Engineer: What is the target, and where does the binder sit on it?

Analyst: It is a virion protein, possibly just one domain of it. The binder, an antibody Fv, covers several strands and their neighbouring loops. All structures and effects here are computed predictions, with no binding measurements behind them.

Engineer: Here is the target: MVELGYFSKTWVVDVTAASDVFANPGNGQTFMLRADRKIHIARSVDNNAEATTGDCLLLADEPASFAMEVGGSIAFILADGETDGKIFITQVN

And the starting binder: VH: QVQLQESGPGLVKPSQTLSLSCTVSGGSISDDDYVWSWIRQYPGKGLEWIGYILANGVTAYNPSLKSRITISQHTSENQFSLKLNSVTVADTAVYYCARGDYQYYLDGGNMIWGQGTMVTVSS VL: QSVLTQPPSASGSPGQSVTISCTGTSSDKRRIRYVSWYQHHPGKAPKLIISENNKRPSGVPDRFSGSKSGNTASLTVSGLQAEDEAEYYCSSRVSNRELVFGGGTKLTVL

This is the structural model for those sequences.
């Protein structure tokens, strides 16, 4: 288990059947992600990440911690059979 | 209170590069809650989103203009800039800078706009 | 090409109601999300009047209301007043990296 710091801010973005990204907007490096749908995620060192249904699966409402460097992004796409949902991305200090 | 002010030449010749600056007061362009945006309005027509820059320099651009746009930040002056290459008379517009929230559900909801600056592209 | 289609004009008499539509494209990859509406008087900065389809920011009169059904958003201005004469724009994200605006509707108060 990774030790959690304080949660400083949360961004909310849509997740759909089309791949989309959340880009690191600042200098934070540790993030926690939760989606209200089953999704696939992929990380990139730049703002051109793309997710496919072959990428890492994240179950609905299960939080996942990840590192995202400055300039990096995380891409996401709905798993098959899911309806549009939301992703909650929290910076962890 | 956050305020934004556009500056730059009002007249640009065809094929040149349009360069605009946006000065932010009462807030910081390094605030990562926000996106720092450029939007334009054609004479007698609607608004067109040009692009944004995030606090750390990451950009996103309107796909129809992407090959001609550069948006940059100038943190020491608390400014961000727009360069639009190879302009034509079709780029004549009022150009606005704006601060928006990064979160999608506040899409344009808390946008704070500059006064706008008219740019005419003419020989 | 505009992703959001609005009628170019609308009109009504003082005290009446007017509804302005905003219709997104049928493209699944660029479906509209939450819709915002801006009021724009010439010579001034655009003003947000509706966000998240139907929410009024503080200071916006309750005679402005919004809704969205499927791929069409609507702005309704009831109890029309002379100062409501303006251009009205809808906007939406089609992705986290792309914001689009409608072509605008000129509202005339007769």
């Amino acid at each position: 288990m990774v030790e959690l710091g304080y949660f400083s801010k949360t961004w909310v973005v849509d997740v759909t059947a089309a791949s989309d990204v959340f880009a690191n907007p600042g200098n934070g490096q540790t993030f926690m992600l939760r989606a209200d749908r089953k999704i696939h995620i992929a990380r990139s060192v730049d703002n051109n990440a793309e997710a496919t249904t072959g990428d890492c699966l994240l179950l609905a409402d299960e939080p996942a911690s990840f590192a995202m460097e400055v300039g990096g992004s995380i891409a996401f796409i709905l798993a098959d059979g899911e309806t549009d949902g939301k992703i909650f991305i929290t910076q962890v200090n | 209170q956050v305020q934004l002010q556009e500056s730059g030449p009002g007249l640009v010749k065809p094929s040149q590069t349009l360069s605009l600056s946006c000065t932010v007061s009462g807030g910081s362009i390094s605030d990562d809650d926000y996106v720092w945006s450029w939007i334009r309005q054609y004479p007698g027509k609607g608004l067109e989103w040009i692009g944004y820059i995030l606090a750390n320099g990451v950009t996103a651009y309107n796909p129809s203009l992407k090959s001609r746009i550069t948006i940059s930040q100038h943190t020491s002056e608390n400014q961000f800039s727009l360069k639009l290459n190879s302009v034509t008379v079709a780029d004549t517009a009022v150009y606005y800078c704006a601060r928006g929230d990064y979160q999608y559900y506040l899409d344009g909801g808390n946008m704070i706009w500059g006064q706008g600056t008219m740019v005419t592209v003419s020989s | 090409q505009s992703v959001l289609t609005q009628p170019p004009s609308a009109s009504g008499s003082p005290g009446q109601s007017v509804t302005i539509s905003c219709t997104g494209t049928s493209s699944d990859k660029r479906r509209i999300r939450y819709v915002s509406w801006y009021q724009h008087h010439p010579g001034k900065a655009p003003k947000l009047i509706i966000s998240e389809n139907n929410k009024r920011p503080s200071g916006v009169p309750d005679r402005f209301s919004g809704s969205k059904s499927g791929n069409t958003a609507s702005l309704t201005v009831s109890g029309l007043q002379a100062e409501d004469e303006a251009e009205y724009y809808c906007s939406s994200r089609v992705s986290n990296r792309e914001l689009v605006f409608g072509g605008g509707t000129k509202l005339t108060v007769l």

Analyst: Numbering runs sequentially along each chain. H: and L: mark the binder's heavy and light chains, and target residues have no prefix. The site includes the strand from K9 to D14, the stretch from D20 to N27, and a loop carrying N47.

Engineer: The first mutant combines H:T59R, H:Y102R and L:N96D. H:T59 hydrogen-bonds to N47 through its backbone, H:Y102 lies against W11, F22 and P25 and bonds to A23's backbone, and L:N96 meets V13 and D20. Would these edits hurt binding?

Analyst: Yes, they're predicted to hurt badly, leaving no reliable pose. Arginine may suit that hydrophobic patch poorly, and aspartate may repel D20, but neither effect is isolated.

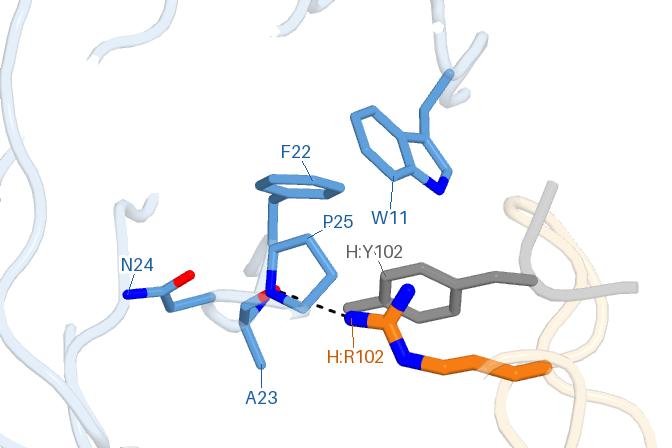
H:Y102R by W11, F22 and P25, with the old side chain gray, the new one orange and target residues blue. Throughout, dashed lines are the polar contacts of just the one model drawn; the discussion ignores those that don't recur across predictions.

Engineer: H:L54, in CDR-H2, rests on P25. What's your estimate for H:L54I?

Analyst: It weakens binding, by this estimate. Isoleucine still reaches P25, but H:N56 loses its backbone hydrogen bond to that proline. Branching nearer the backbone may shift the loop.

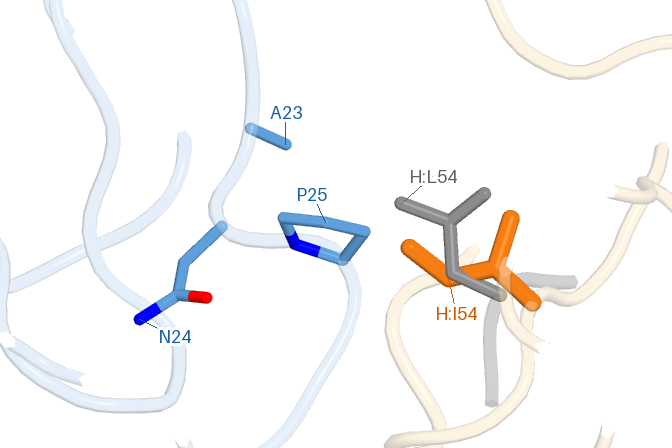
H:L54I beside A23, N24 and P25.

Engineer: H:G100 and H:D107, both in CDR-H3, have no steady target contact. Should H:G100S with H:D107Y go into affinity maturation?

Analyst: Yes, the pair seems to boost predicted binding and becomes the best design so far. The serine stays clear of the target, while the tyrosine grazes V12 and K86. CDR-H2 gains contacts with N47, V70 and G71, though H:N56's backbone bond to P25 and L:R33's salt bridge to D14 go. The Fv may be settling differently, through either edit.

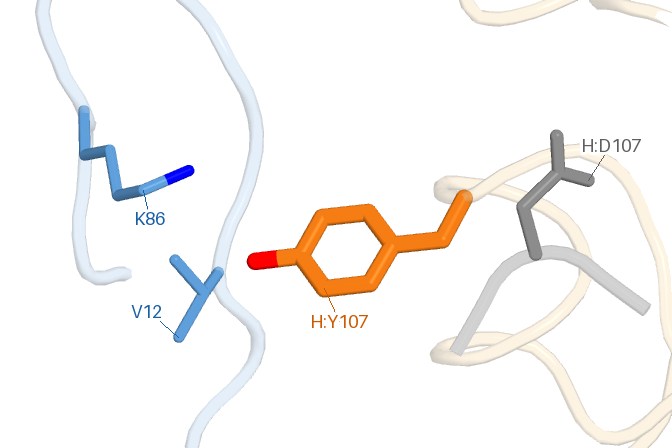
H:D107Y near V12 and K86.

Engineer: L:K29, in CDR-L1, only brushes A18. Any benefit from adding L:K29I?

Analyst: Yes, a predicted benefit, making this the best design so far. The isoleucine has no lasting contact, but L:R33 trades its salt bridge with D20 for bridges with D14 and D84. The effect is probably indirect, through the loop's shape.

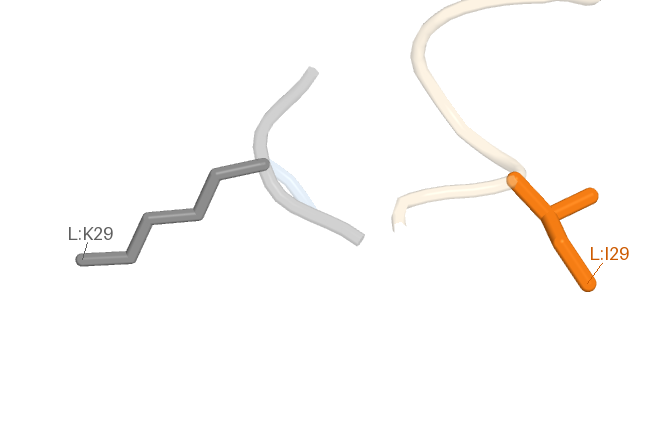
L:K29I, with the old binder laid onto the new pose and no target residue close enough to draw.

Engineer: H:D101 has no steady contact, while H:L106 nestles against W11, V13 and F22. Would H:D101A with H:L106F hurt?

Analyst: Yes, the predicted loss is large. The alanine makes no contact, and the phenylalanine keeps V13 and F22, but both it and H:Q103 miss W11. The ring may fit poorly, though two edits leave the cause open.

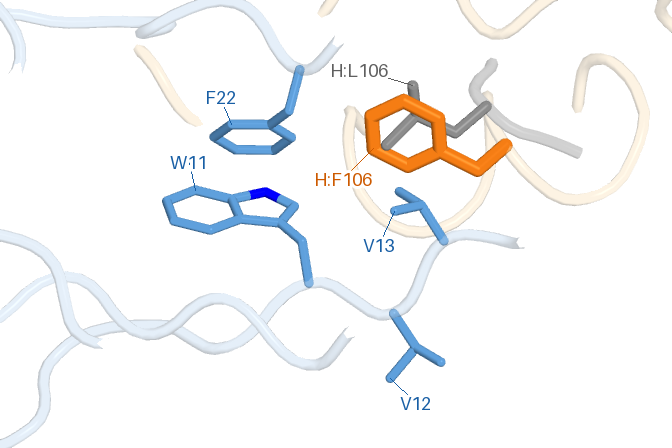
H:L106F against W11, V13 and F22.

Engineer: Then what's your estimate for H:L106F alone, replacing the leucine on that same patch?

Analyst: It greatly weakens predicted binding. Here the phenylalanine holds no steady contact, and H:Q103 comes off V12. This edit is enough to do the damage, which suggests that shape matters here as well as hydrophobicity.

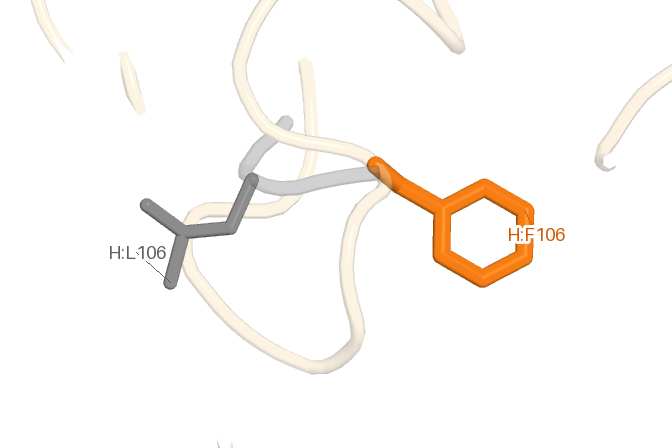
H:L106F, with the old binder laid onto the new pose and no target residue close enough to draw.

Engineer: L:R30 has no steady contact, L:R93 skims D20, and L:R97 lies along V21 and N47, bonding to N47's backbone. Should L:R30F, L:R93K and L:R97I go in?

Analyst: No, together they seem to undermine modelled binding severely. Of the new residues, only the isoleucine holds a contact, with V21. H:Y52 and H:V58 also let go of N47. Isoleucine's side chain can't donate a hydrogen bond, so losing the hold on that loop is a plausible cause.

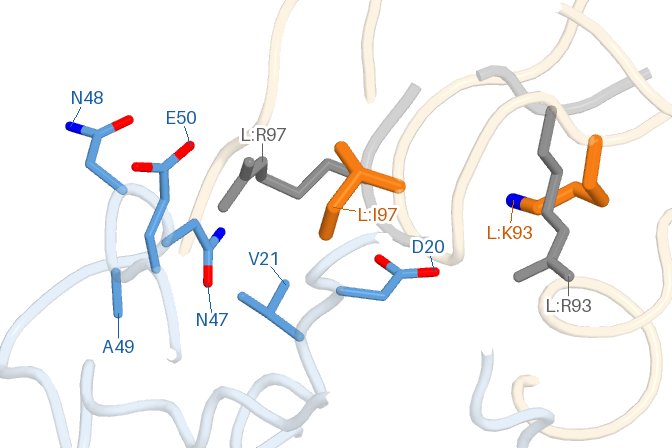
L:R97I and L:R93K near D20, V21 and N47.

Engineer: Any benefit from pairing H:L106F, on the W11 patch, with H:N110Q, where the asparagine has no steady contact?

Analyst: None. The pair is a major predicted liability. The phenylalanine touches V13 and F22 but misses W11, and the glutamine stays off the target. H:L106F fares badly by itself, so this says little about H:N110Q.

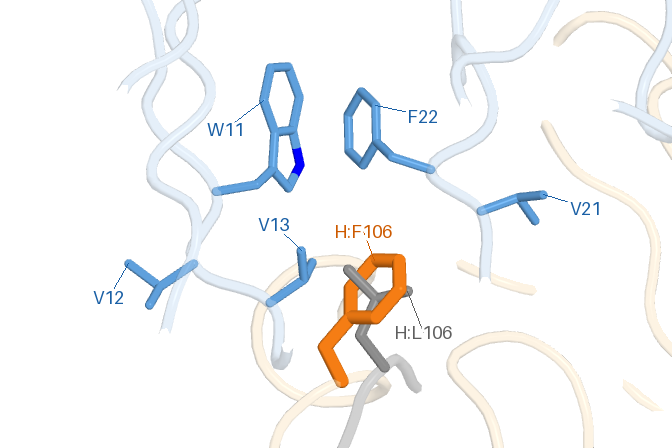
H:L106F among W11, V13 and F22.

Engineer: H:D33 forms a salt bridge with K9, L:R33 forms them with D14 and D84, and H:L106 covers the hydrophobic patch. Would H:D33A, H:L106D and L:R33V hurt?

Analyst: Yes, they're predicted to hurt a great deal. The alanine hardly reaches K9, the valine merely rests on D14, and the aspartate leaves the patch. Removing charge pairs and putting a charge by a greasy surface could both contribute.

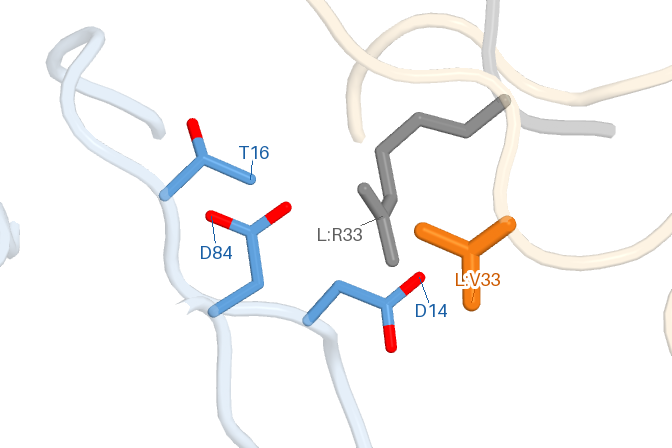
L:R33V near D14, T16 and D84.

Engineer: In the best design so far, H:Y104 and H:N110 have no steady contact, and L:R93 skims D20. How do you rate H:Y104D, H:N110Q and L:R93K together?

Analyst: They strengthen binding, by this estimate, and all three carry forward in the best design so far. Their own contacts are essentially unchanged. H:Y107 gains a hydrogen bond to D14, while L:R33 gives up D14 and D84. The contacts don't clearly explain the gain, and no single edit can take credit.

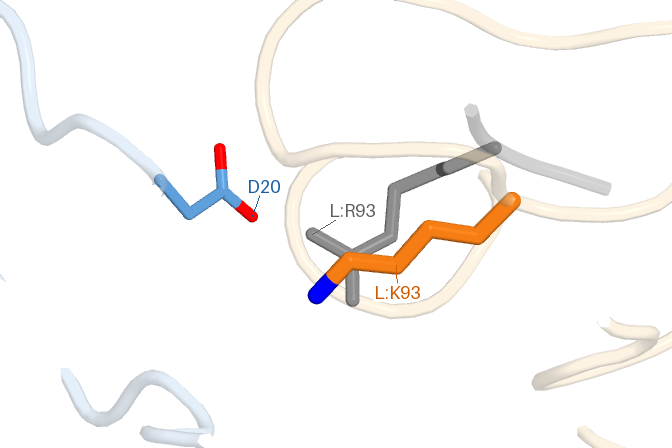
L:R93K beside D20.

Engineer: H:Y107 now lies across V12, V13 and D14 and hydrogen-bonds to D14 and K86. H:Q110 has no steady contact. Should the reversions H:Y107D and H:Q110N go in?

Analyst: No, they seem to undermine predicted binding sharply. Neither new residue engages the target, and H:L106 slips off W11 and V13. Aspartate lacks tyrosine's ring and may be repelled by D14, so it is the likelier cause.

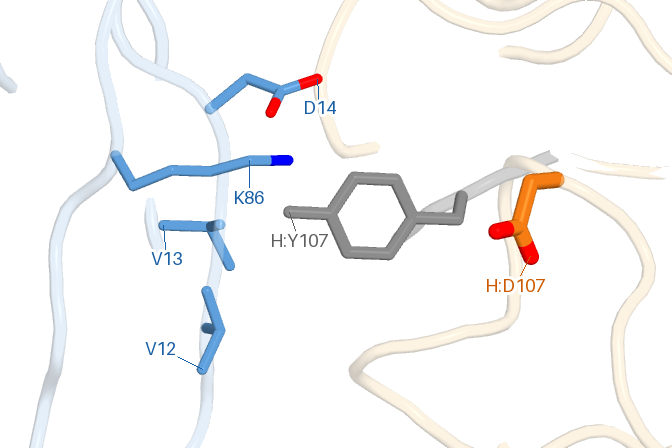
H:Y107D near V12, V13, D14 and K86.

Engineer: Back at the leucine resting on P25, any benefit from H:L54A?

Analyst: None. It's a large predicted liability. Alanine still touches P25, but H:Y52 and H:Y107 lose their hydrogen bonds. Since isoleucine also falls short, leucine's particular size and shape may help seat the whole Fv.

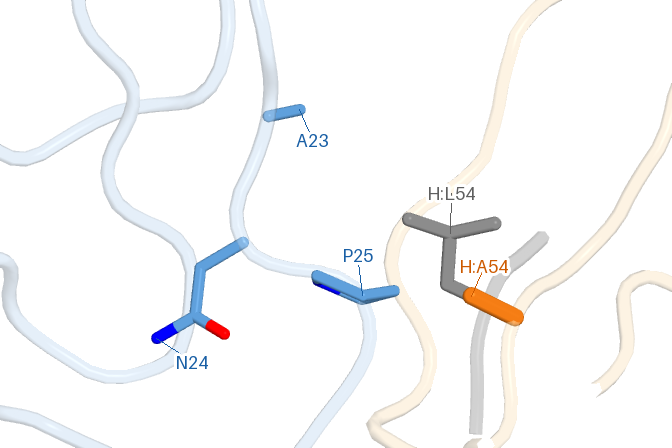
H:L54A beside A23, N24 and P25.

Engineer: H:Y52 hydrogen-bonds to N47, H:L106 sits on W11, V13 and F22, and L:R97 touches V21 and bonds to N47 and N48. Would H:Y52L, H:L106W and L:R97T hurt?

Analyst: Yes, the predicted harm is severe. The leucine loses N47, the tryptophan only grazes V13, and the threonine only grazes V21. Tryptophan is probably too bulky and the others too short and poorly equipped for those bonds, but their effects can't be separated.

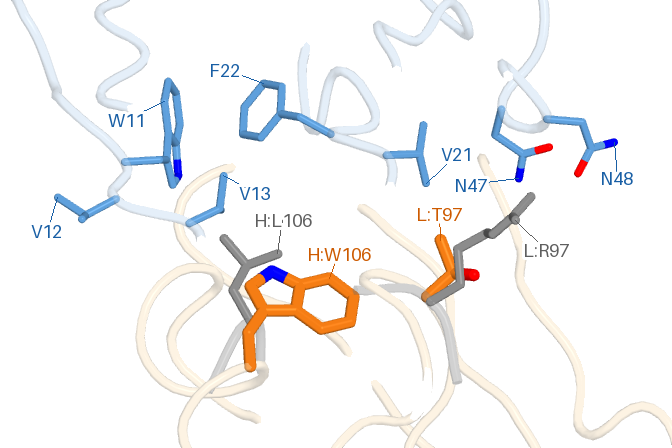
L:R97T and H:L106W near W11, V13, V21, F22 and N47.

Engineer: H:D32 leans on G26, H:Y52 bonds to N47, and H:Y107 bonds to D14 and K86. Your estimate for H:D32M, H:Y52F and H:Y107L?

Analyst: They weaken predicted binding. Methionine keeps G26, but the other two lose steady contact, despite new light-chain bonds to D14 and K86. The missing tyrosine hydroxyls may be responsible.

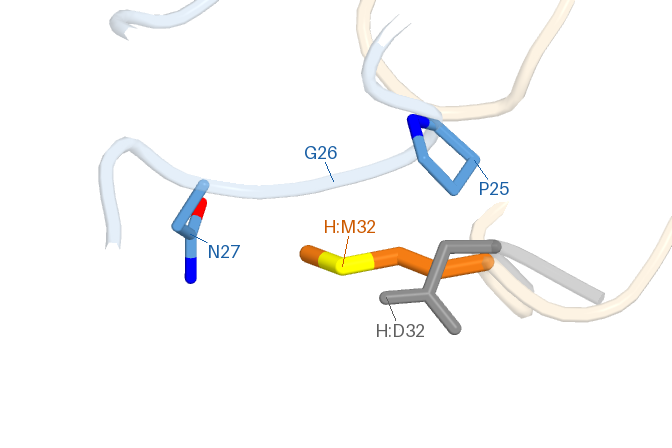
H:D32M near P25, G26 and N27.

Engineer: L:S95, in CDR-L3, just brushes D20. Should L:S95N go in?

Analyst: It's optional, as predicted binding seems unaffected, and the best design so far keeps serine. Asparagine brushes D20 just as lightly, so this peripheral position probably tolerates either small polar residue.

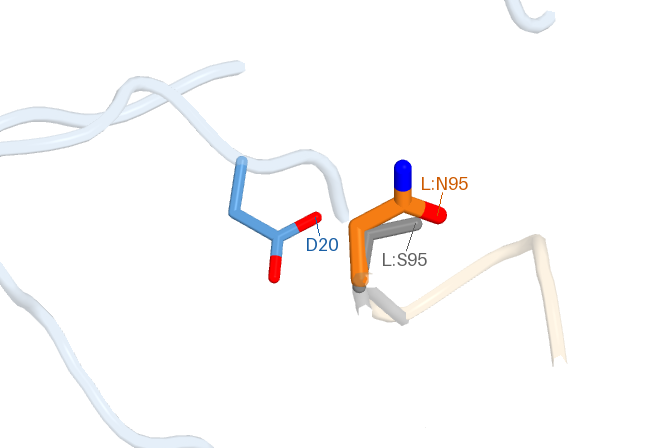
L:S95N beside D20.

Engineer: Any benefit from combining L:S95N, at that light D20 contact, with H:L106Y on the hydrophobic patch?

Analyst: None. The predicted loss is large. The asparagine still brushes D20, while the tyrosine leaves W11, V13 and F22 for D14. Because L:S95N alone is neutral, the tyrosine is the likely cause, again suggesting a poor fit for rings.

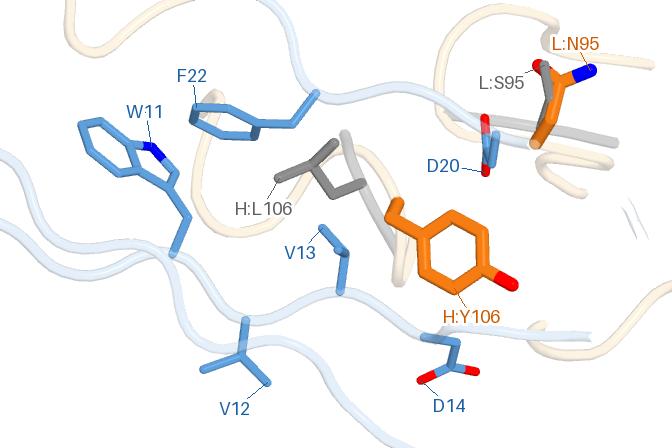
H:L106Y and L:S95N near W11, V13, D14, D20 and F22.

Engineer: Which design comes out best overall?

Analyst: The one carrying H:G100S, H:Y104D, H:D107Y, H:N110Q, L:K29I and L:R93K. It is predicted to bind far better than the start, with a confidently modelled interface.

Its sequence is: VH: QVQLQESGPGLVKPSQTLSLSCTVSGGSISDDDYVWSWIRQYPGKGLEWIGYILANGVTAYNPSLKSRITISQHTSENQFSLKLNSVTVADTAVYYCARSDYQDYLYGGQMIWGQGTMVTVSS VL: QSVLTQPPSASGSPGQSVTISCTGTSSDIRRIRYVSWYQHHPGKAPKLIISENNKRPSGVPDRFSGSKSGNTASLTVSGLQAEDEAEYYCSSKVSNRELVFGGGTKLTVL

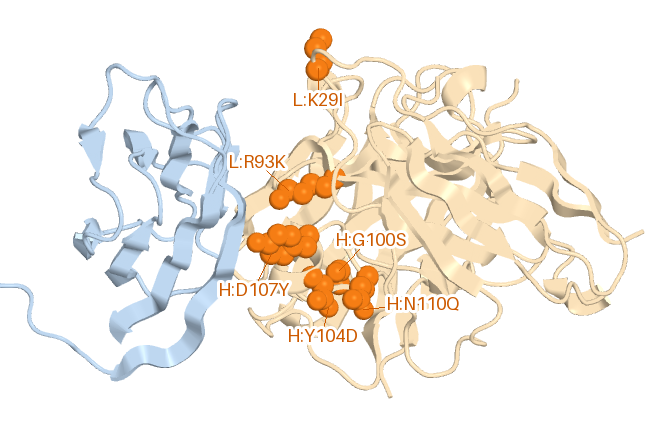
The whole final complex, with the target pale blue, the binder pale orange and side chains that differ from the start as orange spheres.

Engineer: So what does this target want from a binder?

Analyst: The predictions favor a well-fitted hydrophobic centre with polar contacts around it. The clearest preferences, backed by single edits, are leucine at H:106 against W11, V13 and F22, and leucine at H:54 against P25.

Combined edits suggest keeping tyrosine at H:102 on the same patch, and at H:107, where it spans V12 to D14 and reaches K86. They also favor hydrogen-bonding side chains toward the N47 loop, namely H:Y52 and L:R97, and the acidic H:D33 opposite K9. Positions with little contact, such as L:29, can still offer predicted gains.

The things to avoid are aromatic rings at H:106, smaller or beta-branched residues at H:54 and, less certainly, charges on the hydrophobic patch or edits that strip the hydrogen bonds to N47, D14 and K86.